Designing a minibinder against superoxide dismutase

Target, superoxide dismutase: MATLYREWQEWYHSLNSERGSGSVPIGGHKLPPLFYRYDALEPYIDEATMRLHHDIHHQSYVDGLNKAEKEMEKARKKNDYALIKHWEREVAFNGAGHYLHSIFWKVMCPKGGGQPTGELEREIKHSFGGFSAFKQHFSAAAEKVEGSGWAILVWARQPKRLEILQAEKHQNLSQWDVVPLLVLDVWEHAYYLKYQSKRKEYIQNWWNVVCWDEVAKRLDEAKNKT

Starting minibinder: SKKIKKIILALIKVLAHESKDDPEVHKQAKKAIKMMKKSMKDDTDEELKEIKKMLKKLLKKFEDTDDSKGYFLKNLIKEILKLLDEALNQ

The two are predicted to dock like this:
């Protein structure tokens, strides 16, 4: 018993060492830093919103994800699944929330806006007919999200093209085997302090902070992994 | 700066809105809104110190929280406290 446990610990420690940086242990998720100051997206997204959205909302998804992962680990160790439905739902909600917000910060930047070039521009033209058509489609998808959710530009791996999707909350309506490239949060917490009920105005101003270089990088990574 | 006090007020208003189901937190958040407005009008820091004391007390309520609402309120109170410290230290 004791010798086998020691051998398991040594193997497990070795495995974690080989995973390298970027691996996240159970319950070890962390809030990624912002790459710009809280007021760097003004006047399009206000500083109070950035502080609330990043430091409070995203941190809370991290906390909830870590809790759910630890409780599921405890459930496995005790072979006790009485609450598993609850923790599976928490993992989905908080995990998707953490994932989408982690992208959201990276695909915005202080000197954003304009339009894509290169391979991203070509894929947008192929899938949507051009940037103007794409922008209209994406803006409509974002505006028409029912309640809390997202508009998401994805690389769909199997058909090898771009698609525009919605998500409800964070984890609903998404589809499998897609890579999010550009995500727009249209939960009220993303815009209400500055825009109140004016979601459409928020969406129109948000185009000025899109970081097309990051979206293009994400596309390149997604295509190289197909 | 005056900008940081405006941000503090905005976040306390969020605290009041999101704590409607918790009468104690909701009542204290509404009191803190009034105190923050007075601090901004009178350019005084006494209200900030009292709000800080009040929120530290409320934070203890969330030390053992294990749901999404509790994590949100806990993290919101922590951020407000951080900003209050910044405002008091200039």
């Amino acid at each position: 018993m004791a010798t086998l446990y020691r051998e398991w610990q040594e193997w497990y420690h070795s495995l974690n060492s080989e995973r390298g940086s970027g691996s996240v242990p159970i319950g070890g998720h962390k809030l990624p830093p912002l790459f710009y100051r809280y007021d760097a997206l003004e006047p399009y997204i206000d500083e109070a919103t950035m502080r609330l959205h990043h430091d409070i909302h995203h941190q809370s998804y991290v906390d909830g994800l870590n809790k759910a992962e630890k409780e599921m680990e405890k459930a496995r160790k005790k072979n006790d699944y009485a609450l598993i439905k609850h923790w599976e739902r928490e993992v989905a909600f908080n995990g998707a929330g953490h994932y989408l917000h982690s992208i959201f910060w990276k695909v915005m930047c202080p000197k954003g806006g304009g339009q894509p070039t290169g391979e991203l521009e070509r894929e947008i033209k192929h899938s949507f007919g051009g940037f103007s058509a794409f922008k209209q489609h994406f803006s409509a998808a974002a505006e028409k999200v029912e309640g809390s959710g997202w508009a998401i530009l994805v690389w769909a791996r199997q058909p090898k093209r771009l698609e525009i999707l919605q998500a409800e909350k964070h984890q609903n309506l998404s589809q499998w085997d897609v890579v999010p490239l550009l995500v727009l949060d249209v939960w009220e917490h993303a815009y209400y302090l500055k825009y109140q009920s004016k979601r459409k105005e928020y969406i129109q101003n948000w185009w000025n902070v899109v970081c097309w270089d990051e979206v293009a990088k994400r596309l390149d990574e997604a295509k190289n992994k197909t | 700066s005056k900008k940081i006090k405006k941000i503090i007020l905005a976040l306390i208003k969020v605290l009041a809105h999101e704590s409607k189901d918790d009468p104690e937190v909701h009542k204290q958040a509404k009191k803190a809104i009034k105190m923050m407005k007075k601090s901004m009008k009178d350019d005084t820091d006494e209200e900030l110190k009292e709000i800080k004391k009040m929120l530290k007390k409320l934070l203890k309520k969330f030390e053992d929280t294990d749901d999404s609402k509790g994590y949100f309120l806990k993290n919101l109170i922590k951020e407000i406290l951080k900003l209050l410290d910044e405002a008091l230290n200039q």

Nothing here has been measured: every structure and every effect is a computed prediction.

1. The first variant combines S68R and N75W in the binder's fourth helix, and is predicted to be severely damaging. In the starting design, our first template, S68 hydrogen-bonds to target E90, while N75 lies against target I56 and Q59 and hydrogen-bonds to S60 and D63. The variant cannot be placed reliably on the target. Tryptophan may be too bulky for the snug polar site of N75, although the arginine could also be responsible.

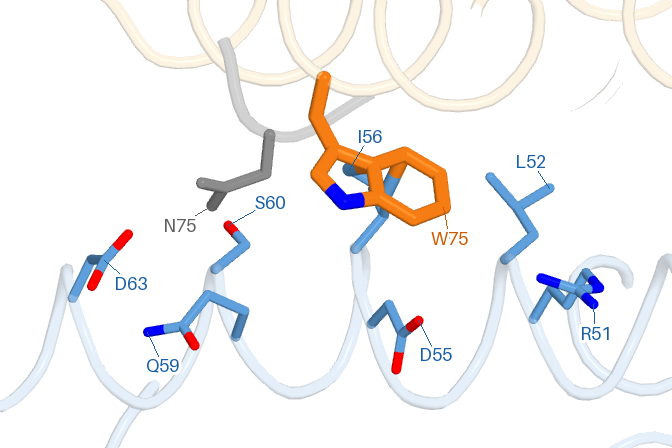
N75W near target I56, Q59, S60 and D63, with the old side chain gray, the new one orange and target residues blue. These views use one predicted model apiece and draw its polar contacts as dashes; the discussion ignores those that don't recur across predictions.

2. With D66Q and K82Y, the modelled interaction gets weaker. In a binder loop, Q66 rests against target K67 and hydrogen-bonds to it, where aspartate only grazed it. On helix 4, however, tyrosine gives up the salt bridge from K82 to target D55 and merely brushes R51. That loss may outweigh the gain, but the two mutations are not tested separately.

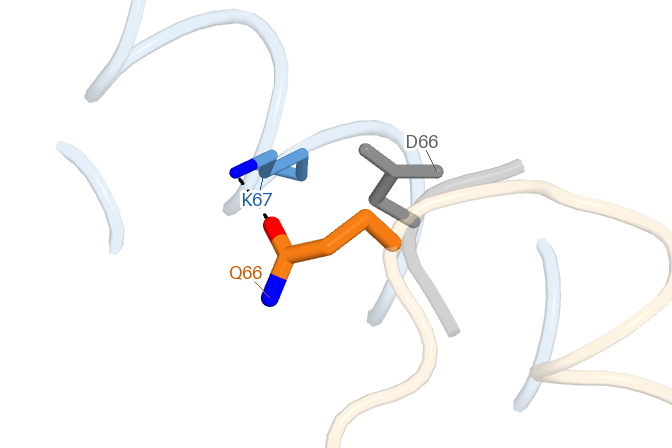
D66Q beside target K67.

3. L83E ranks far lower than the template. The leucine on helix 4 lies against target R51, and with glutamate no dependable binding pose emerges. An acid next to an arginine looks attractive, but arginine also has a hydrocarbon stem and a flat face, which a nonpolar neighbor may suit better.

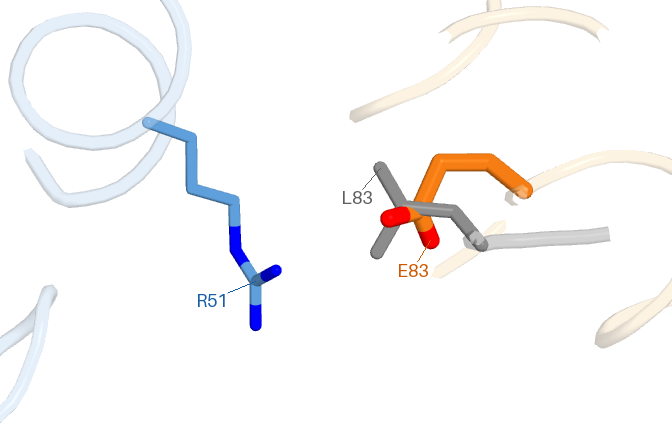
L83E beside target R51.

4. Pairing V14G with E79I is predicted to be damaging. On helix 1, V14 covers target L52, whereas glycine only skims L193. I79 stays against target I56 but loses the glutamate's salt bridge to R51 and its contact with D55. The interface also shifts, with binder H17 reaching target E188 and Y192 while I7, F72 and N75 each lose some packing. Glycine removes hydrophobic surface and tends to destabilize helices, so it is a plausible, though unproven, culprit.

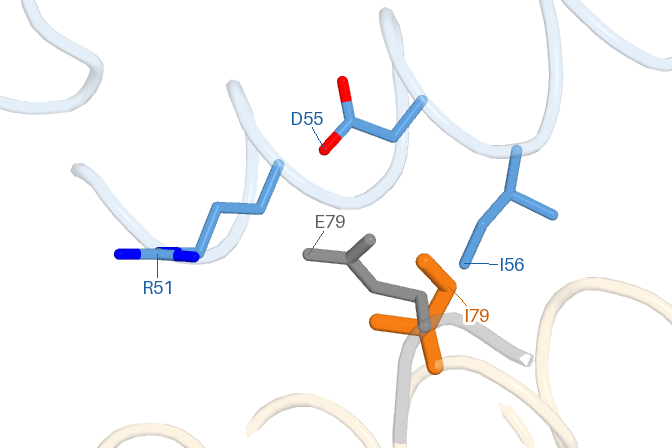
E79I with target R51, D55 and I56.

5. The double mutation I7K and E79K ranks much lower. In the template, I7 on helix 1 sits on target E47 and A48, and E79 pairs with target R51. The variant has no credible pose to inspect. Lysine at 7 puts a charge into a packing contact, and lysine at 79 could repel R51, so either might disrupt the interface.

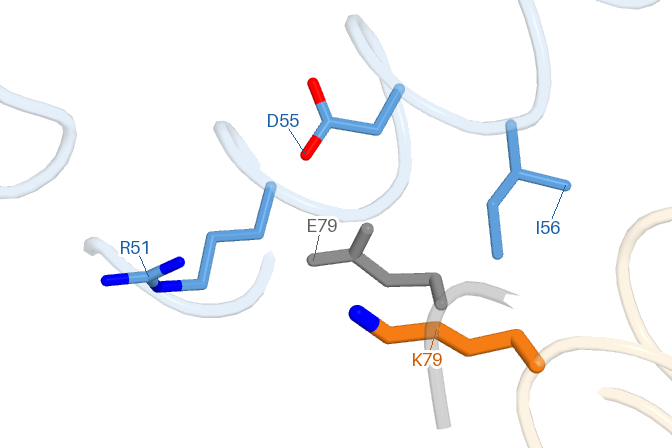
E79K with target R51, D55 and I56.

6. Y71Q alone weakens the modelled interaction. The tyrosine on helix 4 spreads across target S60, D63, G64 and K67, with a backbone hydrogen bond to S60. Glutamine touches only D63, to which it hydrogen-bonds, and binder N75 and E79 lose packing too. Because target G64 has no side chain, it probably leaves a shallow patch that a flat ring covers better than a slender amide.

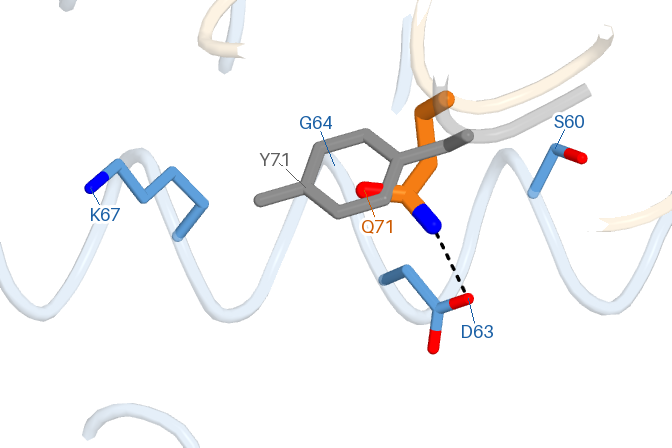
Y71Q facing target S60, D63, G64 and K67.

7. At the next position, F72E is also predicted to be damaging. The phenylalanine nestles among target L52, I56 and H57. Glutamate retains the backbone hydrogen bond to S60 but none of that packing, and binder L11 comes away from target L52. A charged side chain seems a poor match for this largely hydrophobic site.

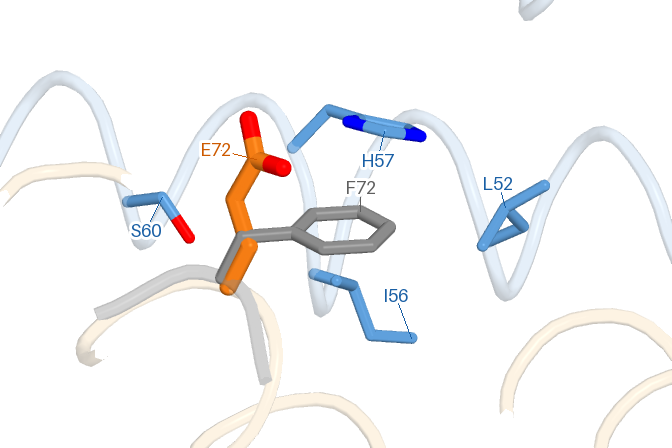
F72E with target L52, I56, H57 and S60.

8. Y71F together with K74R ranks higher, and this variant becomes the template. F71 covers the same target residues as tyrosine, S60, D63, G64 and K67, without the backbone hydrogen bond. Position 74 has no lasting contact with the target as either lysine or arginine. The ring therefore appears sufficient without its hydroxyl. The contacts do not explain the gain, however, and binder I7 and L83 even lose their hold on target A48 and R51, respectively.

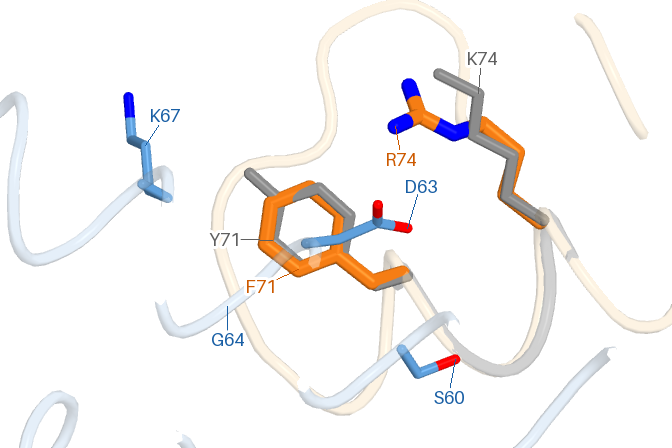
Y71F and K74R with target S60, D63, G64 and K67.

9. Adding S68V and F72Y makes the modelled interaction weaker. Valine cannot reproduce the serine's hydrogen bond to target E90 and only brushes E90 and N94. Y72 keeps target I56 and H57 but loses L52, and a new hydrogen bond from binder K82 to target Y38 does not rescue the variant. The extra hydroxyl may be awkward in the site around 72, though valine could share the blame.

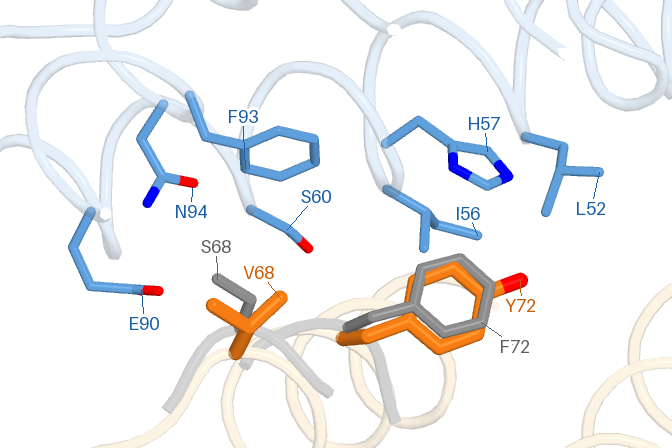
F72Y and S68V near target L52, I56, H57 and E90.

10. K3R and L11T, both on helix 1, are predicted to be highly damaging. In the template, K3 forms salt bridges with target D39 and E47. Arginine keeps only E47 and comes close to the positive charge of target R51. The smaller, more polar T11 no longer reaches target L52, binder F72 loses L52 as well, and E79 loses its salt bridge. Both charge repulsion and poorer hydrophobic cover could contribute.

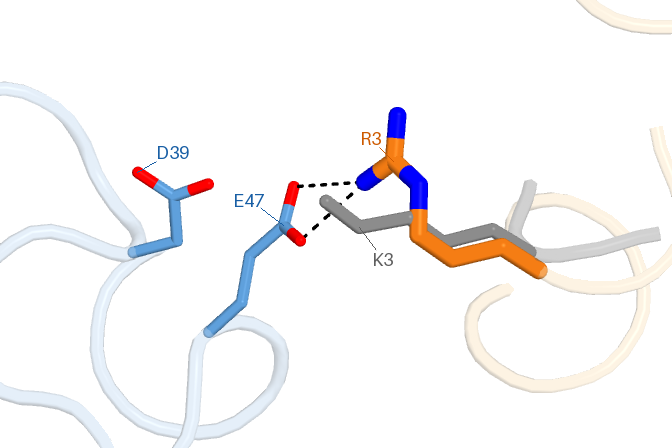
K3R with target D39 and E47.

11. The single mutation E79M ranks far lower. Methionine lies against target D55 and I56, removing both the salt bridge to R51 and the unfavorable closeness of two acids, binder E79 and target D55. Binder I7 and L83 even regain packing. These mixed changes do not account for so large a drop, although a long, flexible side chain may be costly to hold in place here.

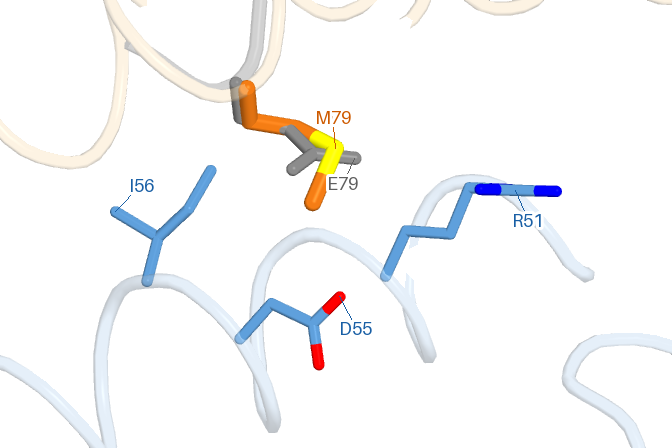
E79M with target R51, D55 and I56.

12. With F71L and F72L, the modelled interaction gets much weaker. Of the target patch running from S60 to K67, L71 retains only D63. L72 touches target H57 and S60 but leaves L52 and I56. Both positions remain hydrophobic, which suggests that the breadth and shape of at least one of the rings matter too.

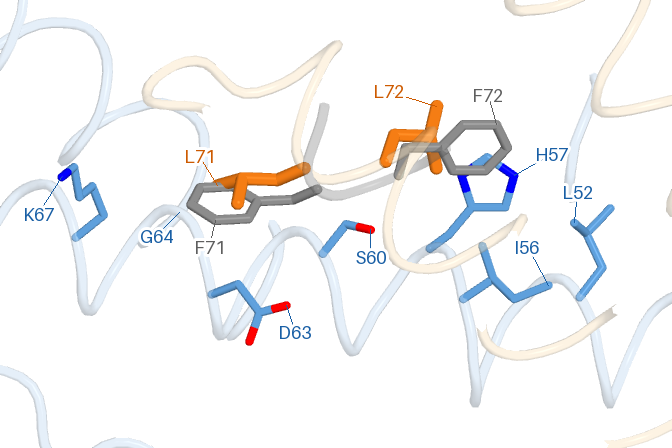
F71L and F72L along the target surface from L52 to K67.

13. L76M is predicted to be advantageous, and joins Y71F and K74R in the template. Methionine on helix 4 rests on target I56, just as leucine did. The differences lie elsewhere: binder D66 forms a salt bridge with target K67, K82 hydrogen-bonds to target Y38, and I7 moves from target R51 to A48, while F72 loses target L52. The more flexible side chain may let the binder settle into a better position.

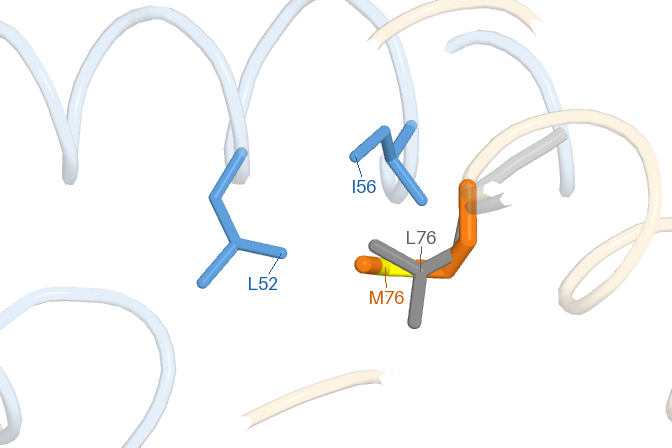
L76M with target L52 and I56.

14. S68Q with E79V strengthens the modelled interaction, and both mutations are carried forward. Position 68 trades its hydrogen bond to target E90 for packing against F93. V79 sits on target D55 and I56 without placing a negative charge beside D55, and binder F71 gains contact with target S60. The salt bridges from binder E79 and K82 both disappear, so neither is indispensable. A compact side chain may suit 79 better than methionine does, but Q68 could equally be the source of the gain.

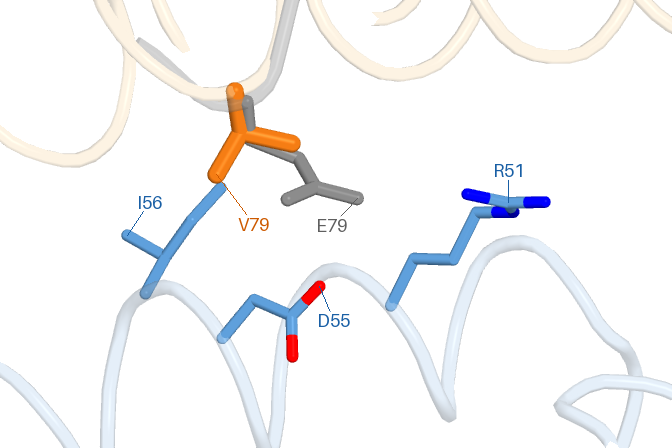
E79V with target R51, D55 and I56.

15. Combining F72V and L83F ranks far below the template. V72 makes a backbone hydrogen bond to target S60 but abandons the packing on I56 and H57, while F83 stays on target R51. Helix 1 loosens, with K3 losing target D39 and I7 losing E47 and A48, even as binder R74 gains a salt bridge to target D63. Less bulk at 72 and more at 83 may tilt the binder, though their effects cannot be separated.

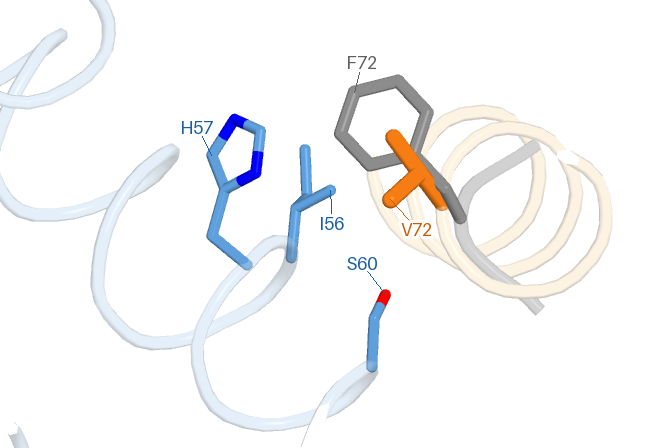
F72V with target I56, H57 and S60.

16. F62Y and L81I are predicted to be tolerated, with essentially no change in rank, so the template stays as it is. These binder positions, on helices 3 and 4, have no persistent target contact before or after mutation. Conservative changes away from the interface would be expected to matter little.

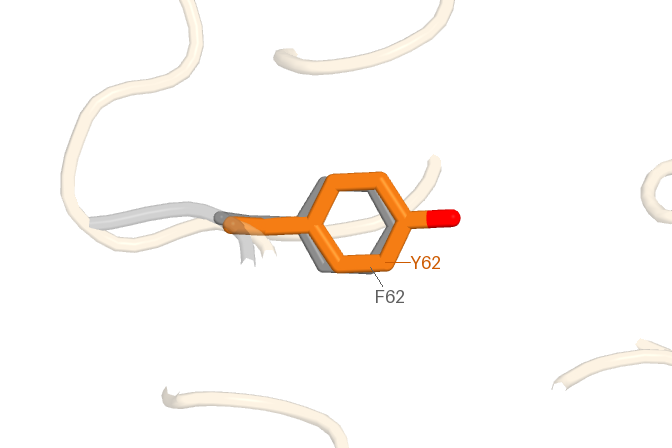
F62Y, with no target residue close enough to be drawn.

17. L83W makes the modelled interaction much weaker. Tryptophan lies against target R51 as leucine does, and binder Q68 and M76 gain packing on target S60 and L52, respectively. The contacts alone do not explain the drop. Alongside the L83F variant, it suggests that a large ring is hard to accommodate here.

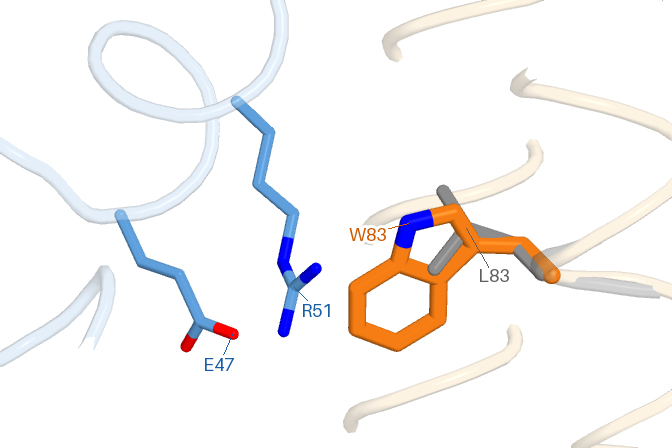
L83W with target E47 and R51.

The best design is variant 14, which carries S68Q, Y71F, K74R, L76M and E79V. It ranks far higher than the starting design, and its interface is predicted with confidence.

Final sequence: SKKIKKIILALIKVLAHESKDDPEVHKQAKKAIKMMKKSMKDDTDEELKEIKKMLKKLLKKFEDTDDQKGFFLRNMIKVILKLLDEALNQ

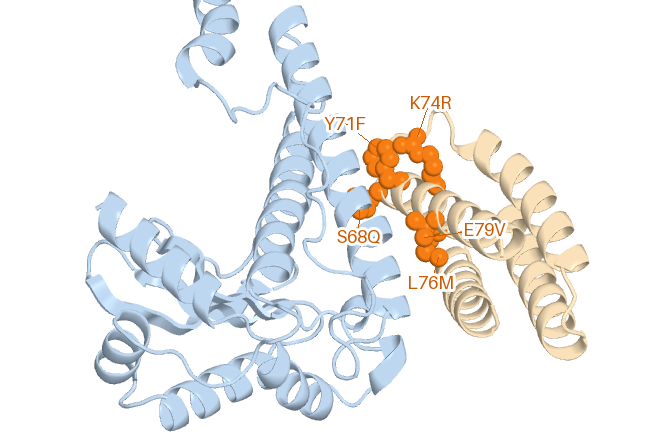
The final complex, with the target pale blue, the binder pale orange and side chains that differ from the start as orange spheres.

Against this target, the predictions favor an interface carried by binder helix 4 and supported by helix 1. They favor phenylalanine at 71, lying over target S60, D63, G64 and K67, and at 72, against target I56 and H57. Variants with smaller or more polar replacements for either phenylalanine rank lower, as does the one with glutamine in place of Y71. Binder N75 supplies hydrogen bonds to target S60 and D63, while M76 and V79 add nonpolar cover over target I56. Valine at 79 is supported only in company with Q68, which reaches target F93. Leucine is the preferred residue at 83, against target R51.

On helix 1, the predictions favor keeping K3 beside target D39 and E47, I7 on E47 and A48, and L11 and V14 on L52, although these positions are changed only in double mutants. The clearest things to avoid are glutamate at 72 or 83, glutamine at 71, methionine at 79 and tryptophan at 83. Overall, the models favor well-fitted hydrophobic side chains around a few polar contacts, and an extra hydrogen bond or salt bridge does not reliably make up for lost packing.